The site on aq_532, an uncharacterized protein from Aquifex aeolicus, posed the problem of a largely polar helical surface. A binder had to make up for the water it displaced from charged and hydrogen-bonding side chains, with only a few hydrophobic ones available to bury. All structures and outcomes described here were computed, and none was measured.

Target sequence: SDYLLRAESLFSQLKDANAKEETPYLYGKVKGYYEAIKLYAVEYKEDRIKTLFTLMSKNTKKAVRGAYTEREPLTELITFEPRVYFEEYCDGIMDECFYEKHYEKEKFIELVDYFSLKRRVEFLRNHEGKYCAPFDFGMAEALFNAVSLELMQEKPDEKVLIALREKLEPILVMAEEKLRYAMKKELPCYRNRLSEHIGYWKP

Starting antibody Fv: VH: QVTLKESGPTLVKPTQTLTLTCTFSGFSLSTWGMGVAWIRQPPGKALEWLAHIYWDDEKYYYPALKNRLTITKDTSKNQVVLTMTNMDPVDTATYYCARIEGYYDSSGPFDYWGQGTLVTVSS VL: EIVLTQSPDFQSVTPKEKVTITCRASQSIGTYIHWYQQKPDQYPKLLIKYASESISGVPSRFSGSGSGTDFTLTINSLEAEDAATYYCQQSYSWPYTFGQGTKVEIK

Folding the sequences together gives this model.
């Protein structure tokens, strides 16, 4: 579709602006949305592409603007908040009742291990991931947002969720390893940035 | 139905500050991705983009005029205001406000325009 | 700043004939080019977005093509009401810029 060509043009804007060096977090985020768009283009799901492209375009404009004094702002984190319900089971022999917690779309949540992904991304976001692993964290954040958006669909696509998870996991592991290394070695990105956590700069 | 309308003075003296208001209907700047731009056209000349503002209050200005321009919005009133300081006779132009429909691409075109208002800066 | 150069500056064309207007960008802009029609004493109207995408309510005789640096607006069979000035505009990078315009007249 035309969105793939337009996404490639947006990525060219990042290259012209030297965004990989100047704004690595936003560069990673744009890259993550681009990879998600490519996955959806294979499946011909244009409605999902439009939403992701809007996010990609917004983050691209922030990166090429280059107006940040010292650091990039954190941008959107999209989380899926499933409805919770309880199912009652009664044992007729023992005359006892038990309650089991369930989530809407539980099958899909389990397919991607969503709550684990959410905790891992939030940990990086709250603990210097932007400074110690900007590219990997940005890309992981965008791919995580794509997972959240797919889970929000009326009928999530299992093939897409698996493909997104497969792209997300290695990037997330790399970001976590870089942060762990920075913490162990007390690198400047971690040691000097503890007091400058999330929320300093509003987008 | 989307409409935009420019209002403000039609005659301004050199060095004065121009304030133009764009009042629109049929869409809202509370809607994700929406933006409103100001574009001017000197008599007999090409169109020139001046500034625009998005739903999330991000603002963009033509670099050569950045020190003279301020764009703001009032989402509850469906208004966008442009202020341009130190007006000069070369700034005589028709000033348009236009919508940027950015739901799918924040680099979108100007899809709906106001009728424009001619602002004359007399020397 | 990206400069857009339109050709020709002016065309006088017999009704029902094909009109071709080109827009050349000073650097690659992908497909981030849009075309507008401005009739005398009127505000501009969007004709084509993203180089080739159609706009609801715009006659099918208008079409666009191109990618990179060279773009074309085509009017397949010119009608009298198409007499106007046509502008290309890029939204690839700030500042957004317009071409100088192409005036199309009947005959």
């Amino acid at each position: 579709s035309d969105y793939l060509l337009r996404a490639e043009s947006l990525f060219s804007q990042l290259k012209d602006a030297n965004a990989k060096e100047e704004t690595p977090y936003l560069y990673g985020k744009v890259k993550g949305y681009y990879e998600a768009i490519k996955l959806y283009a294979v499946e011909y799901k244009e409605d999902r592409i439009k939403t992701l492209f809007t996010l990609m375009s917004k983050n691209t404009k922030k990166a090429v603007r280059g107006a940040y004094t010292e650091r990039e702002p954190l941008t959107e984190l999209i989380t899926f908040e499933p409805r919770v319900y309880f199912e009652e089971y009664c044992d007729g022999i023992m005359d006892e009742c038990f309650y089991e917690k369930h989530y809407e779309k539980e099958k899909f949540i389990e397919l991607v291990d969503y709550f684990s992904l959410k905790r891992r991304v939030e940990f990086l976001r709250n603990h210097e991931g932007k400074y110690c692993a900007p590219f990997d964290f940005g890309m992981a954040e965008a791919l995580f947002n794509a997972v959240s958006l797919e889970l929000m669909q009326e009928k999530p696509d299992e093939k897409v969720l698996i493909a997104l998870r497969e792209k997300l996991e290695p990037i997330l592991v790399m970001a976590e390893e870089k942060l762990r290394y920075a913490m162990k070695k007390e690198l400047p990105c971690y040691r000097n940035r503890l007091s400058e956590h999330i929320g300093y700069w509003k987008p | 139905q989307v409409t935009l309308k420019e209002s403000g003075p039609t005659l301004v003296k050199p060095t004065q500050t121009l304030t133009l208001t764009c009042t629109f209907s049929g869409f809202s700047l509370s809607t994700w991705g929406m933006g409103v731009a100001w574009i001017r056209q000197p008599p007999g000349k090409a169109l020139e983009w001046l500034a625009h503002i998005y739903w999330d209050d991000e603002k963009y200005y033509y670099p050569a005029l950045k020190n003279r321009l301020t764009i703001t919005k009032d989402t509850s009133k469906n208004q966008v205001v442009l202020t341009m300081t130190n007006m000069d006779p070369v700034d005589t132009a028709t000033y348009y406000c236009a919508r940027i429909e950015g739901y799918y691409d924040s680099s979108g075109p100007f899809d709906y325009w106001g009728q424009g208002t001619l602002v004359t800066v007399s020397s | 700043e990206i400069v857009l150069t339109q050709s020709p500056d002016f065309q006088s064309v017999t009704p029902k004939e094909k009109v071709t207007i080109t827009c050349r960008a000073s650097q690659s802009i992908g497909t981030y080019i849009h075309w507008y029609q401005q009739k005398p004493d009127q505000y501009p109207k969007l004709l084509i977005k993203y180089a080739s995408e159609s706009i609801s309510g715009v006659p099918s005789r208008f079409s666009g093509s191109g990618s990179g640096t060279d773009f074309t607006l085509t009017i397949n069979s010119l009608e009298a009401e198409d007499a106007a000035t046509y502008y290309c505009q890029q939204s690839y990078s700030w500042p957004y810029t317009f071409g100088q315009g192409t005036k199309v007249e009947i005959k």

Binder residues carry H: for the heavy chain or L: for the light chain, numbered sequentially along each chain, and target residues have no prefix. Each mutant was built on the working design, the best one so far, and compared with it.

## Mutant 1

H:W32F + H:E58D + H:K59E + H:Y60D was strongly favored by the calculation over the starting Fv, which had no reliably modelled binding position. In CDR-H1, H:F32 lay against T51, T54 and L55. In CDR-H2, H:D58 formed salt bridges with K58 and R65, H:D60 paired with R65, and H:E59 only grazed it. A more acidic loop probably suited this basic helix, though no replacement was tested alone. This became the working design.

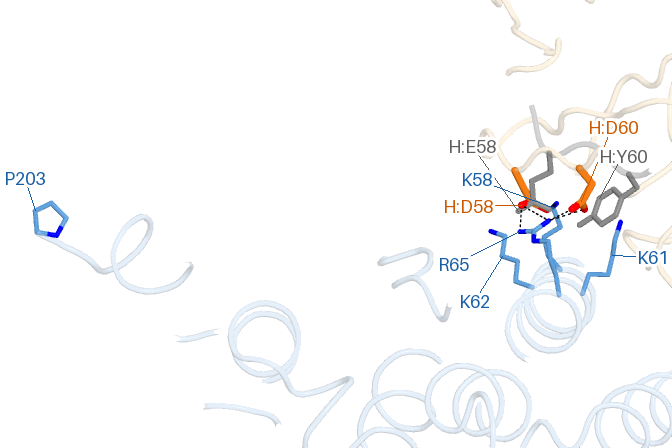
H:E58D and H:Y60D are shown near K58, K61, K62 and R65, with old side chains gray, new ones orange and target residues blue. The close-ups each come from a single predicted structure, whose polar contacts are dashed; the text counts only contacts that most of the models share.

## Mutant 2

H:K66E + H:S107Q was predicted to weaken binding greatly and was dropped. Framework position H:66 stayed clear of the target. In CDR-H3, H:Q107 hydrogen-bonded to Q13, where serine had only brushed K61. K61 gained CDR-H2 partners but lost its hydrogen bond from H:Y54, while H:W55 left T54 and H:D58 left R65. These losses may have outweighed the gains.

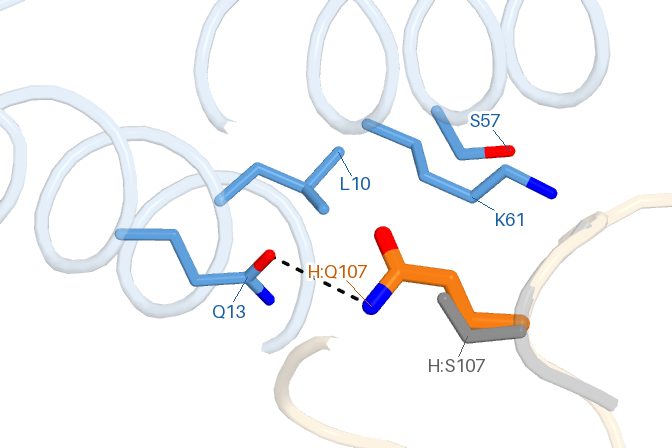
H:S107Q is shown with L10, Q13, S57 and K61.

## Mutant 3

The calculation disfavored H:K66E + L:S93T, and it was discarded. H:66 again made no lasting contact. In CDR-L3, L:T93 gained a marginal contact with V64, and L:W94 settled against Y68. The contacts did not explain the decline.

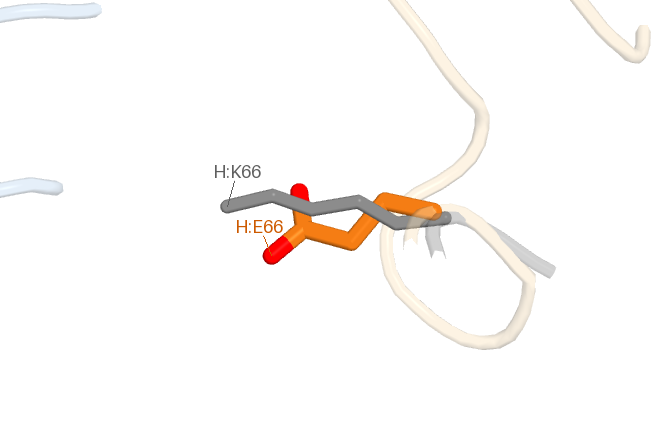
H:K66E is shown with no target residue nearby.

## Mutant 4

H:E59W left predicted binding about the same and was not kept. Both side chains merely skimmed R65, suggesting that this position did not need a negative charge. K61 exchanged hydrogen bonds with H:Y54 and L:Y96 for others with the CDR-L3 backbone.

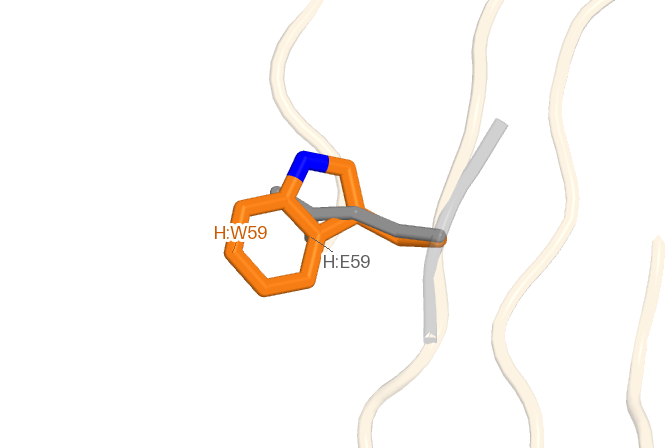
H:E59W is shown with no target residue close enough to draw.

## Mutant 5

H:M34V was strongly disfavored by the calculation and was set aside. The CDR-H1 methionine had made no stable target contact, yet with valine the Fv could no longer be placed reliably. The effect was presumably indirect, perhaps through the packing that supported the loops in this design.

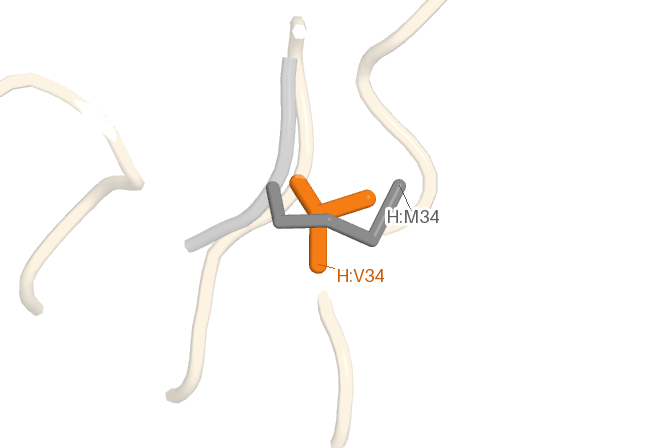
H:M34V is shown without neighboring target residues.

## Mutant 6

H:K66E + H:Y112S + L:S93L made little difference to predicted binding, so the working design stood. Neither heavy-chain position engaged the target before or after, and L:L93 just reached V64. The H:W55 contact with T54 and the H:D58 bridge to R65 disappeared, so neither appeared indispensable.

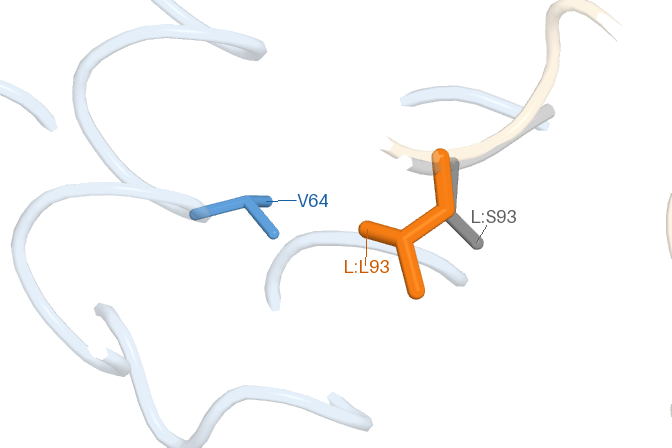
L:S93L is shown beside V64.

## Mutant 7

L:S28R + L:W94L was predicted to strengthen binding and was carried forward. Neither position, in CDR-L1 and CDR-L3 respectively, held a persistent target contact with either side chain. H:Y103 gained packing against T51, but the contacts offered no direct explanation.

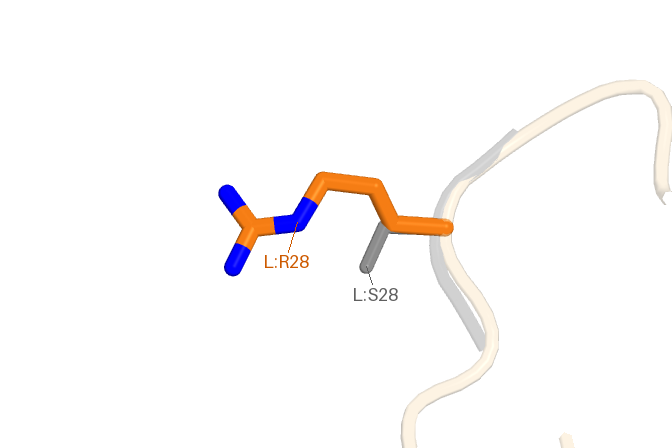
L:S28R is shown with no target residue in range.

## Mutant 8

H:Y54D + L:Y92L + L:Y96E was disfavored by the calculation and was not adopted. H:Y54 had rested on K58 and hydrogen-bonded to K61, whereas aspartate offered a salt bridge to K58. L:L92 kept the packing against Q13 and added S9, but L:E96 lost the tyrosine's hydrogen bond to K61. K58 also lost its H:W55 packing and H:D56 salt bridge. Extra charge may have been a poor trade for aromatic rings around these lysines.

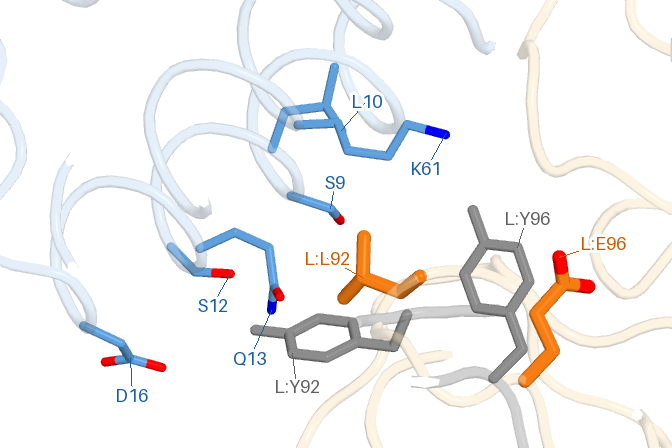
L:Y92L and L:Y96E are shown with target residues including S9, Q13, D16 and K61.

## Mutant 9

The calculation favored H:M34V + H:H52D + H:S107M + L:T31N, which became the working design. H:M107 packed against Q13, replacing serine's faint contact with K61. H:D52, like the histidine, scarcely reached K61, and H:34 and L:31 remained off the interface. Elsewhere, K61 gained a salt bridge from H:D60 and packing from L:L94, which may have helped. H:M34V, damaging alone earlier, was tolerated here, so its effect apparently depended on the surrounding sequence.

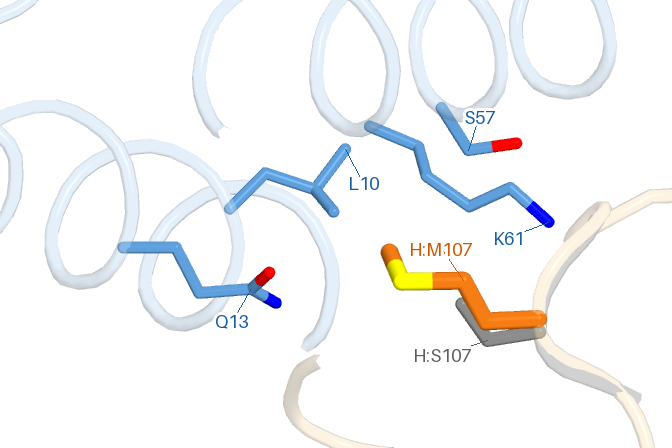
H:S107M is shown with L10, Q13, S57 and K61.

## Mutant 10

H:F32N + H:Y54E + H:D105F + L:Y92V + L:Y96E was predicted to weaken binding sharply and was rejected. The Fv adopted a different pose. H:N32 met F53 and T54, giving up the phenylalanine's packing against T51 and L55. H:F105 lay against L10, Q13, T60 and K61, whereas aspartate had paired with R6. H:E54 bridged to K61, L:E96 bridged to R65, and position L:92 moved from S9 and Q13 to R65 and Y68. The new contacts apparently did not compensate for the old ones, and no single replacement could be blamed.

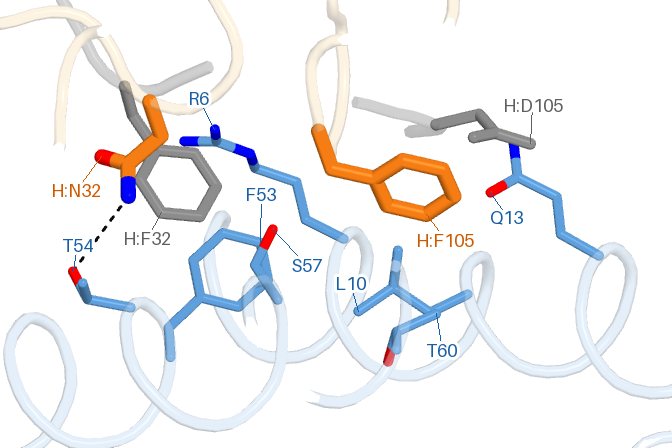
H:D105F and H:F32N are shown near R6, L10, Q13, F53 and T54, with the old binder laid onto the new pose.

## Mutant 11

H:G102A + H:M107Q + L:I55T + L:S93Y + L:Y96W was favored by the calculation, and all five replacements were retained. Where serine had barely met Q13, L:Y93 hydrogen-bonded to the backbone of Q13 and A17 and packed against Q13, V64 and Y68. H:Q107 traded methionine's packing against Q13 for a hydrogen bond and leaned on K61. L:W96 covered K61 in place of the tyrosine's hydrogen bond. H:102 still only grazed T54, and L:55 stayed out of contact.

The added packing and hydrogen bonds plausibly outweighed the loss of the H:D105 contacts with R6 and F53. H:Q107 had also appeared in disfavored mutant 2, so its bond to Q13 did not by itself ensure a gain.

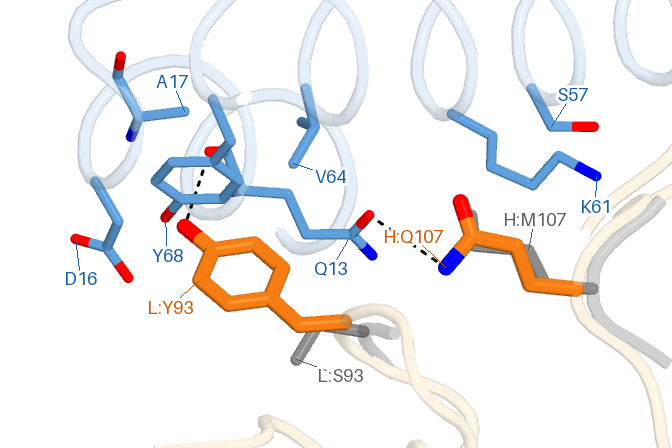
H:M107Q and L:S93Y are shown with target residues including Q13, A17, K61, V64 and Y68.

## Mutant 12

With H:A102S, predicted binding weakened greatly, and alanine was kept. Both residues made only glancing contact with T54, but nearby H:Y104 lost its hydrogen bond to D2 and its packing against F53, while other CDR-H3 contacts formed. The added hydroxyl may have shifted the loop into a poorer fit.

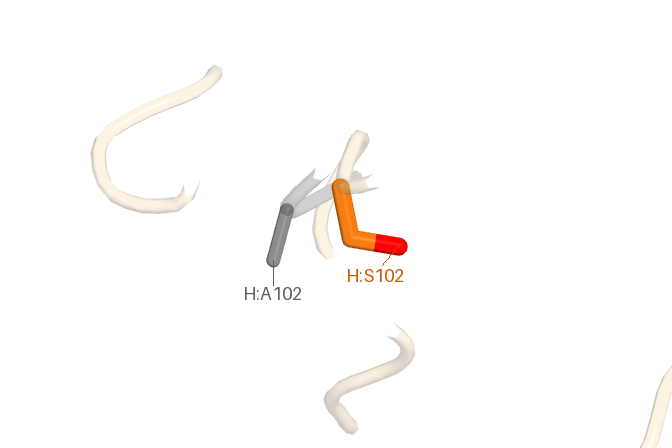
H:A102S is shown with no target residue close enough to draw.

## Mutant 13

H:G108S was predicted to weaken binding and was dropped. Neither residue engaged the target. Although H:D105 regained its bridge to R6, H:Y54 and H:D58 stopped packing against K58, and H:W55 left T54. Glycine may have allowed a CDR-H3 shape that seated CDR-H2 better.

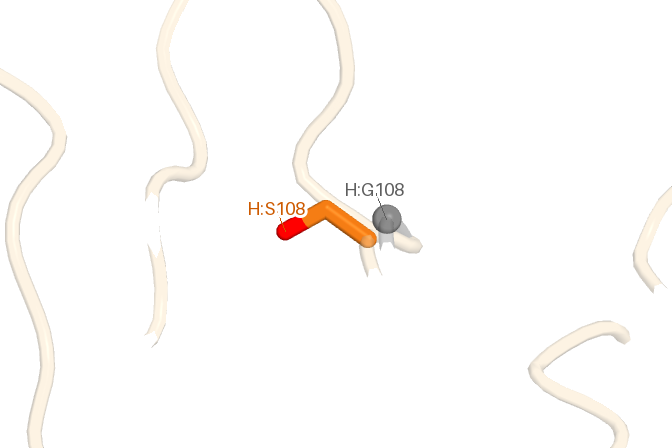
H:G108S is shown without nearby target residues.

## Mutant 14

The calculation strongly disfavored H:Y54W + H:E59Q, and it was discarded. Tryptophan lost the tyrosine's packing against K58 and only brushed K61, while H:D58 also lost its hold on K58. H:Q59 gained a backbone hydrogen bond to R65. Since H:59 had earlier tolerated tryptophan, the bulkier ring at H:54 was the likelier cause, though it was not isolated.

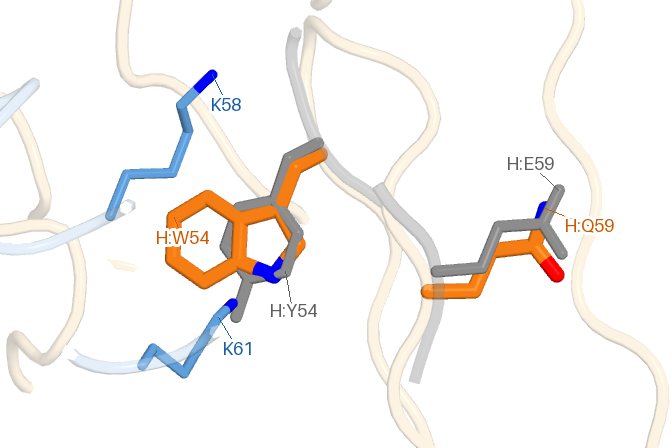
H:Y54W and H:E59Q are shown with K58 and K61.

## The resulting design

The best design was mutant 11, which also carried forward the changes of mutants 1, 7 and 9, with glutamine superseding methionine at H:107. It was strongly favored over the start and had a confidently predicted interface.

Final sequence: VH: QVTLKESGPTLVKPTQTLTLTCTFSGFSLSTFGVGVAWIRQPPGKALEWLADIYWDDDEDYYPALKNRLTITKDTSKNQVVLTMTNMDPVDTATYYCARIEAYYDSQGPFDYWGQGTLVTVSS VL: EIVLTQSPDFQSVTPKEKVTITCRASQRIGNYIHWYQQKPDQYPKLLIKYASESTSGVPSRFSGSGSGTDFTLTINSLEAEDAATYYCQQSYYLPWTFGQGTKVEIK

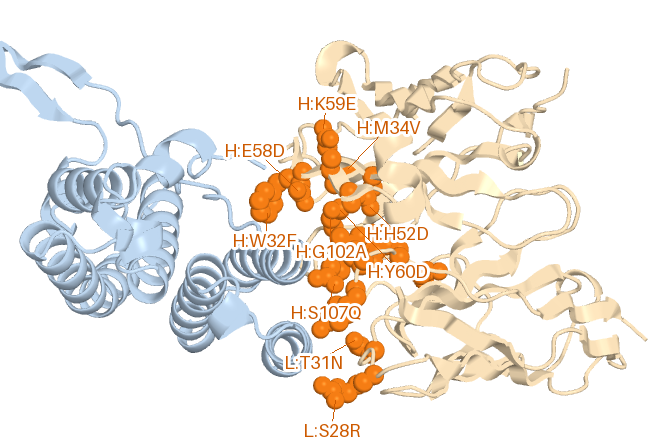
The whole final complex is shown with the target pale blue, the binder pale orange and side chains that differ from the start as orange spheres.

## What the target wanted

The predictions favored short acidic side chains at H:56, H:58 and H:60, facing K58, K61, K62 and R65. They also favored nonpolar cover for the long hydrocarbon stems of these basic residues: H:Y54 and H:W55 on K58, L:W96 on K61, and L:L94 on R65.

Around this center, the favored design placed aromatics that could pack and, as tyrosines, also hydrogen-bond. H:F32 covered T51, T54 and L55, H:Y104 reached D2, R6, K50 and F53, and L:Y92 and L:Y93 together spanned Q13, D16, V64 and Y68. Polar partners completed the interface, with H:S106 at S57, H:Q107 at Q13 and L:E53 at R6. Most of these residues were never tested individually.

The predictions argued against serine in place of H:A102 or H:G108, although these positions had little or no target contact. Acids or tryptophan at H:54 and glutamate at L:96 appeared only in disfavored combinations, suggesting that acidic groups served best beside the aromatic rings rather than in their place.